The binder covered a patch of the target, a T6SS immunity protein Tdi1 domain-containing protein from Burkholderiales, made up of a helix and neighboring strands and loops. No binding was measured, and all structures and outcomes below are computational predictions.

Target sequence: MTYVLFHEPQPIERLGCWQRKLPPFTHVAGYSGLGHFFLHNAQTSEFAVCHPFRQAYKSYGVFESVAAFESTVLQDAGFAMYVLRPSHQAAIAERLGALGQDEVYIPRPYPFLGGTEAPESYEKGDFWVFAEIVGMCHGFA

Starting 66-residue minibinder: SEERARRIRRELKRVIEQLREKRRAGQLTSSVARAFAKEFRPEDVDKYSDEGAANVLAAAKKVLAQ

This is the structural model for those sequences.
Amino acid sequence: MTYVLFHEPQPIERLGCWQRKLPPFTHVAGYSGLGHFFLHNAQTSEFAVCHPFRQAYKSYGVFESVAAFESTVLQDAGFAMYVLRPSHQAAIAERLGALGQDEVYIPRPYPFLGGTEAPESYEKGDFWVFAEIVGMCHGFA
Amino acid sequence: SEERARRIRRELKRVIEQLREKRRAGQLTSSVARAFAKEFRPEDVDKYSDEGAANVLAAAKKVLAQ
Repeated sequence: MTYVLFHEPQPIERLGCWQRKLPPFTHVAGYSGLGHFFLHNAQTSEFAVCHPFRQAYKSYGVFESVAAFESTVLQDAGFAMYVLRPSHQAAIAERLGALGQDEVYIPRPYPFLGGTEAPESYEKGDFWVFAEIVGMCHGFA
Repeated sequence: SEERARRIRRELKRVIEQLREKRRAGQLTSSVARAFAKEFRPEDVDKYSDEGAANVLAAAKKVLAQ
């Protein structure tokens, strides 16, 4: 599985130092195995995907539900190929095994520190801790 | 300058070693601080870009100061 959707969307405050950097989003709906944040505005039902290494997010518009966002965006062949990168995640998993609860694959060093994201450069780590550390490196804390 | 870049990496290695020593001694009580100390290794510092090293140094100093 190349991504996780939470049974209950998590409040944006759980992203720590990111919480004031991602308006207008109020919740985290899930994450990818490579550490992208799936963002949700609970009032408008807008969804976005944050690329944490680039400090950027892309809005995908308004959907009736998380399920509609999943079927339209996360399961789109183009999104899967370029964002979720299932072949890349599979190559990483050959060495590290599958992701457990709250885990993501983390490249070392991060791309914005000069890392290449070669499959052998990854380790596993906790998604929430990963998000905080990356935000600290961007100066958000 | 080349000299400044060398100074930043030397200092970053020193700060990372201090954080890792605190982690081994159980002196980092926050899970984020412990993970930060584990994430950045002295042997990786020479692989960072100049800007990346400066950014990590700034973050590491904040963690060390807590």

Residues numbered above 100 belong to the target, and all others to the binder. Each candidate was made from the incumbent, the best design so far, and compared with it. Mutations were carried forward only when a candidate became the incumbent.

Tyr48→Arg changed a binder loop residue that lay against target Leu113. The candidate was predicted to be a much weaker binder than the starting design. It could not be placed reliably on the target, possibly because a charged side chain was a poor partner for leucine.

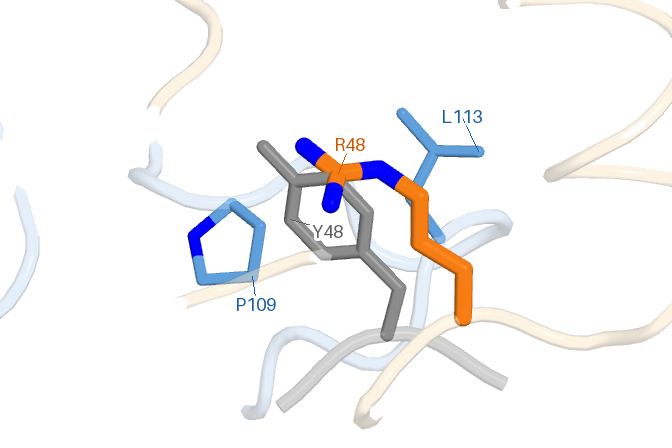
Tyr48→Arg near target Pro109 and Leu113, with the old side chain gray, the new one orange and target residues blue, as in all close-ups. In every panel, a dashed line is a polar contact in that particular model; the description keeps to bonds found in a majority of the models.

Ala59→Gln enlarged a residue of the binder's fourth helix that rested on target Met136. Calculations indicated that it disfavored complex formation. Glutamine still met Met136, so its extra bulk and polarity apparently brought no benefit there.

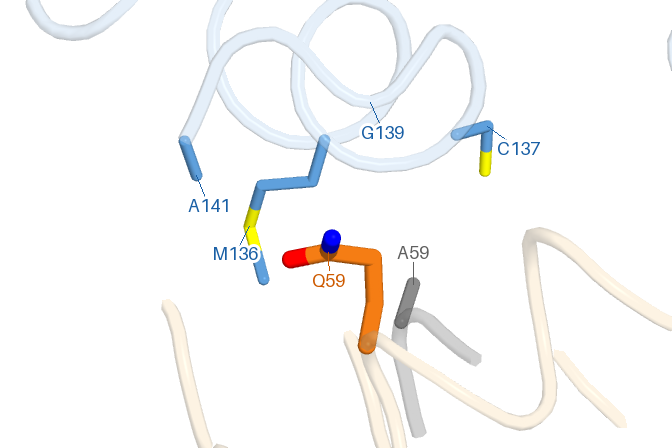
Ala59→Gln with target Met136, Cys137, Gly139 and Ala141.

Tyr48→Phe removed the hydroxyl from the ring beside target Leu113, and Lys62→Gln neutralized a residue that grazed Ala141. This candidate was predicted to engage the target far more tightly and became the incumbent. Phe48 kept the Leu113 contact, while Gln62 brushed Met136 and Ala141. Elsewhere, the Lys38 backbone hydrogen-bonded to Arg108, Arg41 met Arg108 and Val56 reached Cys137, although Phe36 left Met136. A fully nonpolar ring may have suited the leucine, but neither mutation was tested alone.

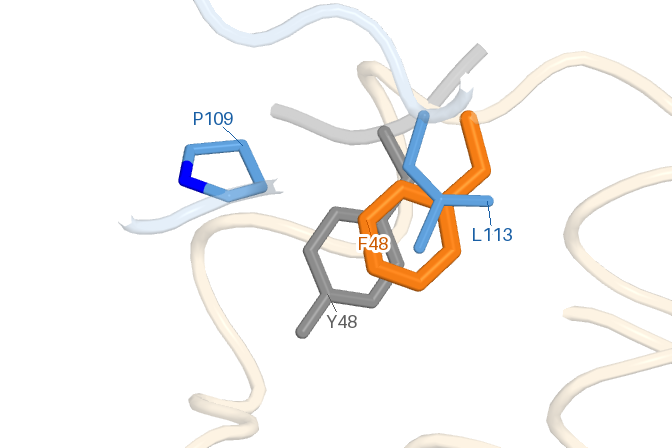
Tyr48→Phe with target Pro109 and Leu113.

Ala59→Gly removed the methyl group facing target Met136. Predicted binding went down. Glycine retained only slight contact with the methionine, and gains elsewhere did not compensate. With glutamine also disfavored, alanine seemed to be the appropriate size, and it probably supported the helix better than glycine.

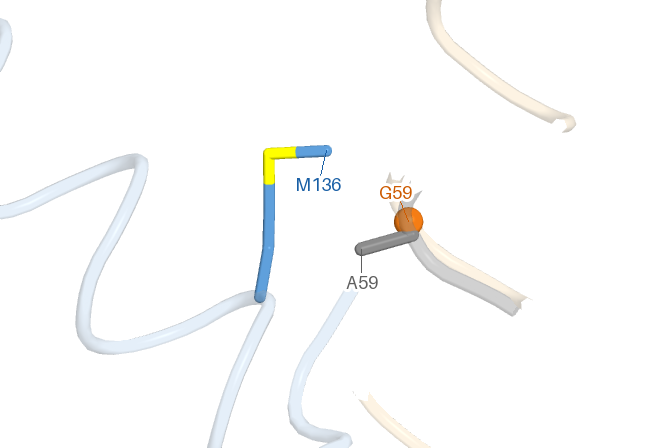
Ala59→Gly with target Met136.

Arg41→Tyr replaced a loop residue that lay against target Arg108 despite their like charges. When it was modeled, the complex was strongly destabilized. Tyrosine still touched Arg108, but the hydrogen bond from the Lys38 backbone disappeared. Preserving the local geometry may have mattered more than relieving the repulsion.

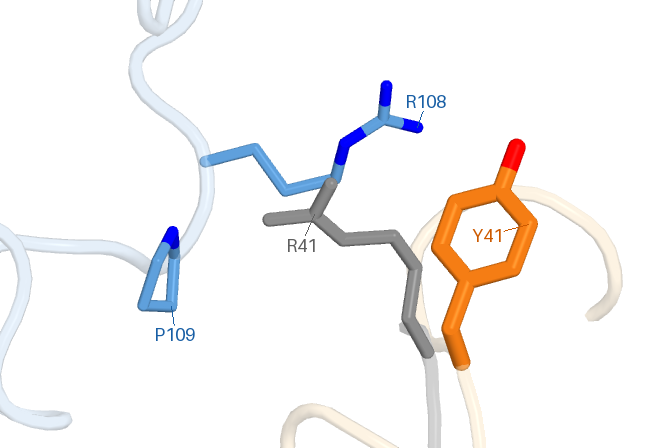
Arg41→Tyr with target Arg108 and Pro109.

Glu39→Tyr altered a neighbor of target Tyr110, and Phe40→Tyr added a hydroxyl to a ring contacting Tyr110, Leu113, Ile133 and Cys137. The candidate was a much weaker predicted binder than the incumbent. Tyr39 reached Ile106 and Glu123 and made a backbone hydrogen bond to Arg108, but Lys38 and Arg41 lost their hold on that arginine. Tyr40 kept only Leu113, suggesting that the hydroxyl fitted poorly in this largely nonpolar site.

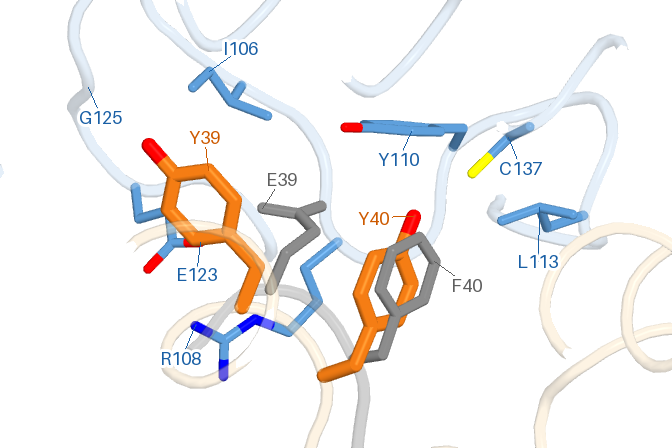
Glu39→Tyr and Phe40→Tyr with target Ile106, Arg108, Tyr110, Leu113, Glu123 and Cys137.

Phe48→Asp replaced the ring on target Leu113, while Asn55→Asp and Gln62→His changed residues that lightly touched Met136 and its neighbors. Calculations indicated that the set strongly disfavored complex formation. Asp48 had no lasting target contact, and the other two remained marginal. Exchanging a hydrophobic contact for a charge was the likeliest cause.

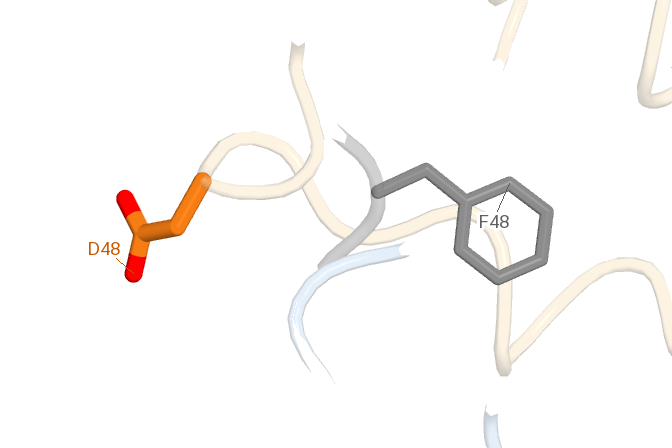
Phe48→Asp, with the old binder laid onto the new pose and no target residue close enough to be drawn.

Phe36→Met changed a residue against target Ile133, and Lys38→Glu reversed the charge of one that formed a salt bridge with Glu123 and a backbone hydrogen bond with Arg108. The modeled binder engaged the target less tightly than the incumbent. Met36 touched both Ile133 and Met136, and the backbone bond survived. The salt bridge did not, which may have outweighed the added contact.

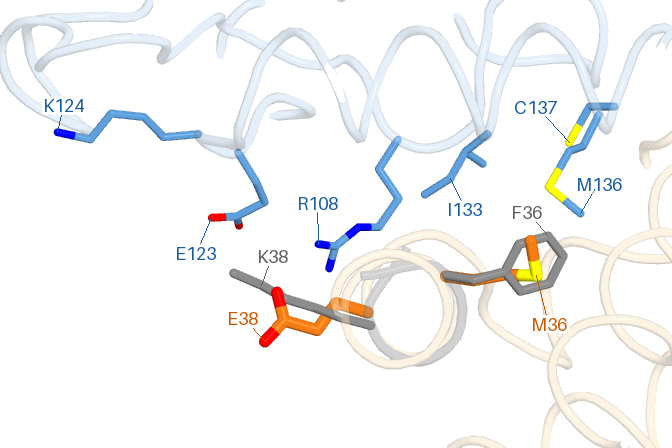
Lys38→Glu and Phe36→Met with target Arg108, Glu123, Ile133 and Met136.

Phe40→Trp enlarged the ring among target Tyr110, Leu113, Ile133 and Cys137. It came with Lys47→Asn, at a residue skimming Leu113 and Gly114, and Phe48→Val, at another Leu113 contact. Predicted binding fell sharply. No dependable binding arrangement emerged, so crowding at position 40 and lost coverage at position 48 remained only conjectures.

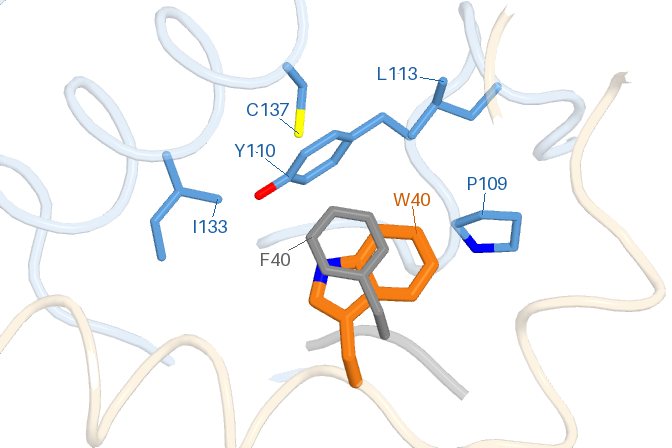
Phe40→Trp with target Pro109, Tyr110, Leu113, Ile133 and Cys137.

Phe40→Gly removed the same ring, and Asp44→Asn neutralized a residue resting on target Pro109. The modeled complex was greatly destabilized. The binder's position was again uncertain, plausibly because glycine left nothing to bridge the target's loop and helix.

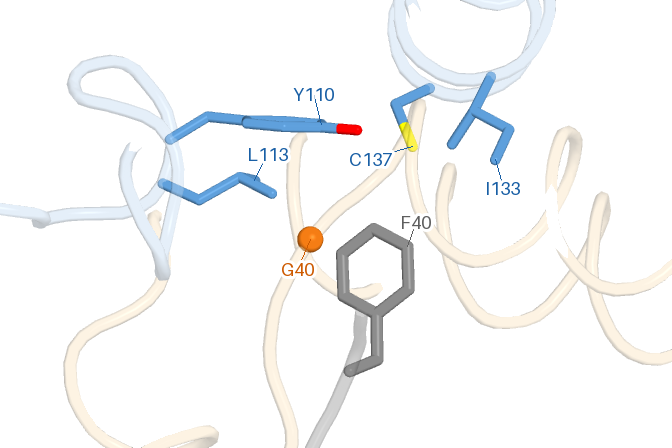
Phe40→Gly, with the variant laid onto the earlier design's pose beside target Tyr110, Leu113, Ile133 and Cys137.

Val56→Ile added one carbon to a fourth-helix residue touching target Leu113 and Cys137. The candidate was predicted to be a far weaker binder. Isoleucine kept both partners and some contacts formed elsewhere, but Phe40 lost Tyr110 and Arg41 lost Arg108. Even this small enlargement may have shifted the binder away from the target's loop.

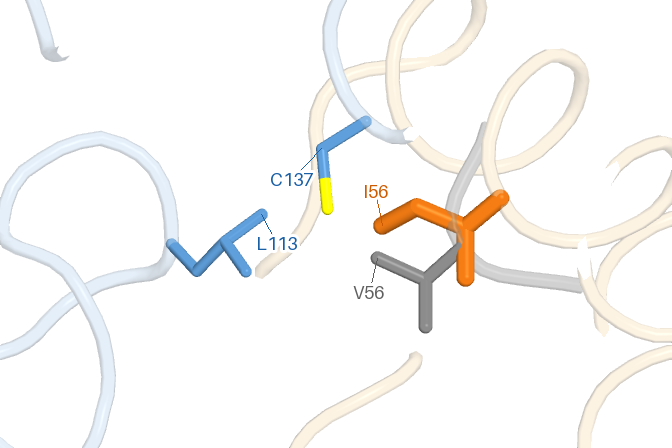
Val56→Ile with target Leu113 and Cys137.

Gln62→Phe placed a ring where glutamine had brushed target Met136 and Ala141. Calculations indicated that it disfavored complex formation. Phenylalanine only grazed Met136, although Glu39 gained a hydrogen bond to Tyr110. The ring probably found too little surface to bury at this edge of the interface.

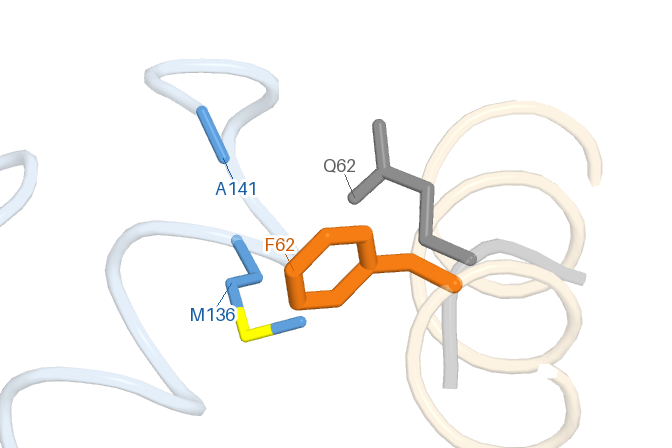
Gln62→Phe with target Met136 and Ala141.

Gly52→Asn added a side chain at a fourth-helix position that scarcely reached target Leu113. This binder was predicted to engage the target more tightly and became the incumbent. Asn52 settled against Leu113 and hydrogen-bonded to the backbone of Phe112, while Val32 moved from Glu132 to Ile133. The amide seemed to fill a gap and supply a polar partner for the loop's main chain.

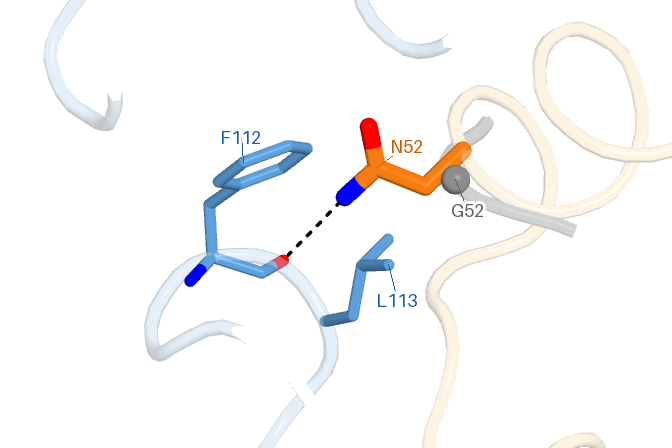
Gly52→Asn with target Phe112 and Leu113.

Phe40→Tyr and Phe48→Ala changed the two rings on target Leu113, and Arg41→Glu reversed the charge beside Arg108. Predicted binding dropped steeply. Tyr40 lost Leu113 and Ile133, Ala48 still touched Leu113, and Asn52 no longer did. Glu41 met Arg108 without forming a salt bridge, and the Lys38 backbone bond was lost. Poorer coverage of the leucine offered one explanation.

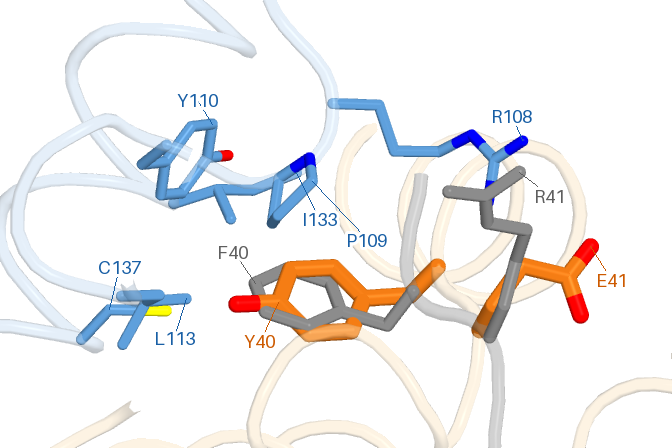
Phe40→Tyr and Arg41→Glu with target Arg108, Tyr110, Leu113, Ile133 and Cys137.

Ala35→Arg extended a residue barely within reach of target Val129 and Ile133, Glu39→Asp shortened one that touched Ile106 and hydrogen-bonded to Tyr110, and Val63→His replaced a Met136 contact. In the model, the complex was strongly destabilized. Arg35 and Asp39 formed salt bridges with Glu123 and Arg108, respectively, but Asp39 also sat near the like-charged Glu123, and His63 hardly met Met136. The new ion pairs apparently could not offset such costs, which included losing the Lys38–Arg108 and Asn52–Phe112 hydrogen bonds.

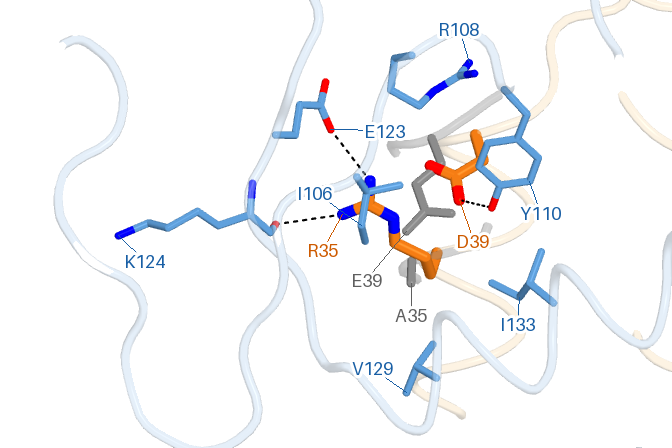
Glu39→Asp and Ala35→Arg with target Ile106, Arg108, Tyr110, Glu123, Val129 and Ile133.

Val32→Leu enlarged a contact with target Ile133, Ala35→Gln lengthened the residue near Val129 and Ile133, and Glu39→Ile removed the acid beside Ile106 and Tyr110. The candidate was a stronger predicted binder and became the incumbent. Leu32 spanned Ile133 and Met136, and Ile39 lay against Ile106, Arg108 and Tyr110. Gln35 covered Gly125, Val129 and Ile133 and hydrogen-bonded to the Asp126 backbone. Arg41 gained a bond to the Arg108 backbone, while Val63 left Met136. Broader nonpolar contact and main-chain hydrogen bonding probably helped, though no mutation could be credited alone.

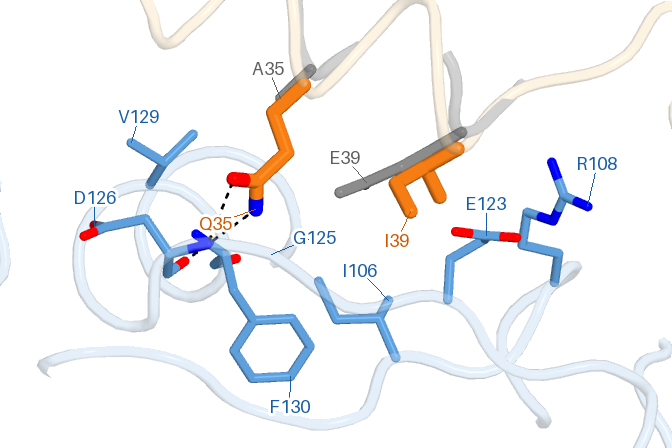
Ala35→Gln and Glu39→Ile with target Ile106, Arg108, Gly125, Asp126 and Val129.

Ile39→Arg put a charge against target Ile106, Arg108 and Tyr110, Phe48→Met replaced the ring on Leu113, and Gln62→Leu changed a Met136 contact. Calculations indicated that together they strongly disfavored complex formation. Met48 and Leu62 kept their partners, and Arg39 traded Arg108 for a salt bridge with Glu123. Gln35 lost its Asp126 bond and its contacts with Gly125 and Ile133, perhaps displaced by the long arginine.

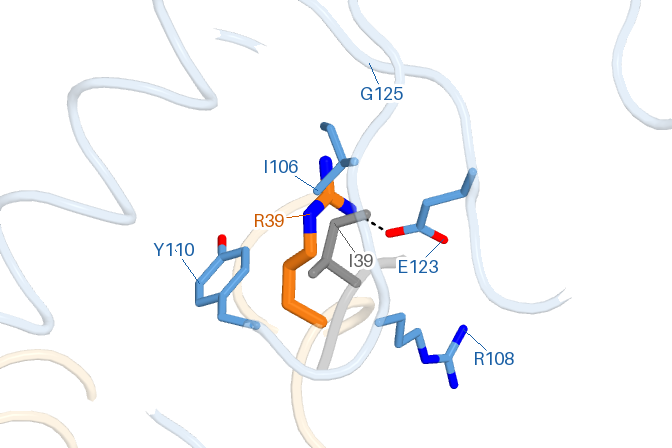
Ile39→Arg with target Ile106, Arg108, Tyr110, Glu123 and Gly125.

Asp44→Glu lengthened the residue on target Pro109, and Val56→Phe enlarged the one against Leu113 and Cys137. This binder was predicted to engage the target far less tightly than the incumbent. Both residues kept their partners, but Leu32 lost Ile133 and the Lys38 backbone lost Arg108. As with isoleucine, extra bulk at position 56 may have shifted the binder.

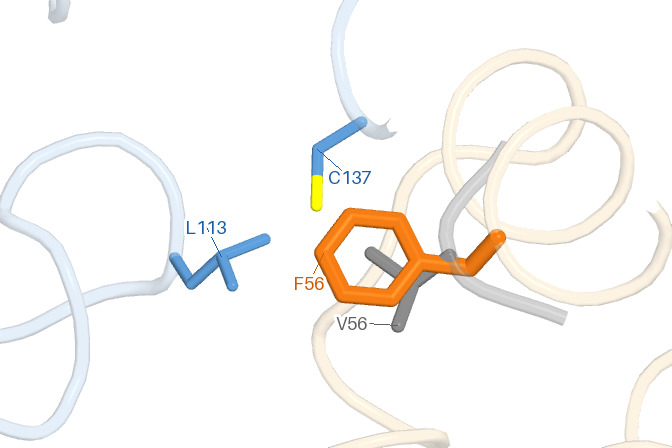
Val56→Phe with target Leu113 and Cys137.

The best design overall carried Val32→Leu, Ala35→Gln, Glu39→Ile, Tyr48→Phe, Gly52→Asn and Lys62→Gln. It was predicted to bind far better than the starting design, with a confidently modeled interface.

Final sequence: SEERARRIRRELKRVIEQLREKRRAGQLTSSLARQFAKIFRPEDVDKFSDENAANVLAAAKQVLAQ

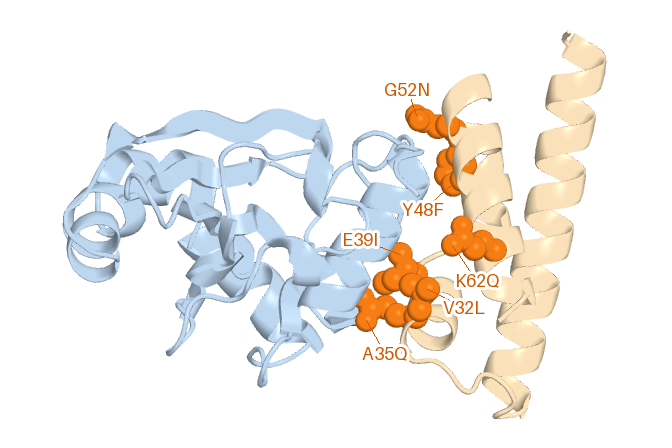
The whole final complex, with the target pale blue, the binder pale orange and side chains that differ from the start as orange spheres.

The predictions favored a closely fitted nonpolar core over target Tyr110, Leu113, Ile133 and Cys137, supplied by phenylalanine at binder positions 40 and 48 and valine at 56, with alanine at 59 against Met136. Leu32 and Ile39, introduced together with Gln35, extended this surface toward Met136 and Ile106. Around it, the models favored hydrogen bonds to the target's main chain, from Asn52 to Phe112, Gln35 to Asp126 and Arg41 to Arg108, along with the bond from the Lys38 backbone to Arg108. Glutamine was preferred to phenylalanine at peripheral position 62.

The predictions argued against charge at position 48, anything larger than valine at 56, glycine or glutamine at 59, and tyrosine at 41. Every candidate that replaced Phe40 fared much worse, although each also carried other mutations. New salt bridges to target Arg108 or Glu123 did not rescue candidates that gave up existing hydrogen bonds and nonpolar contacts.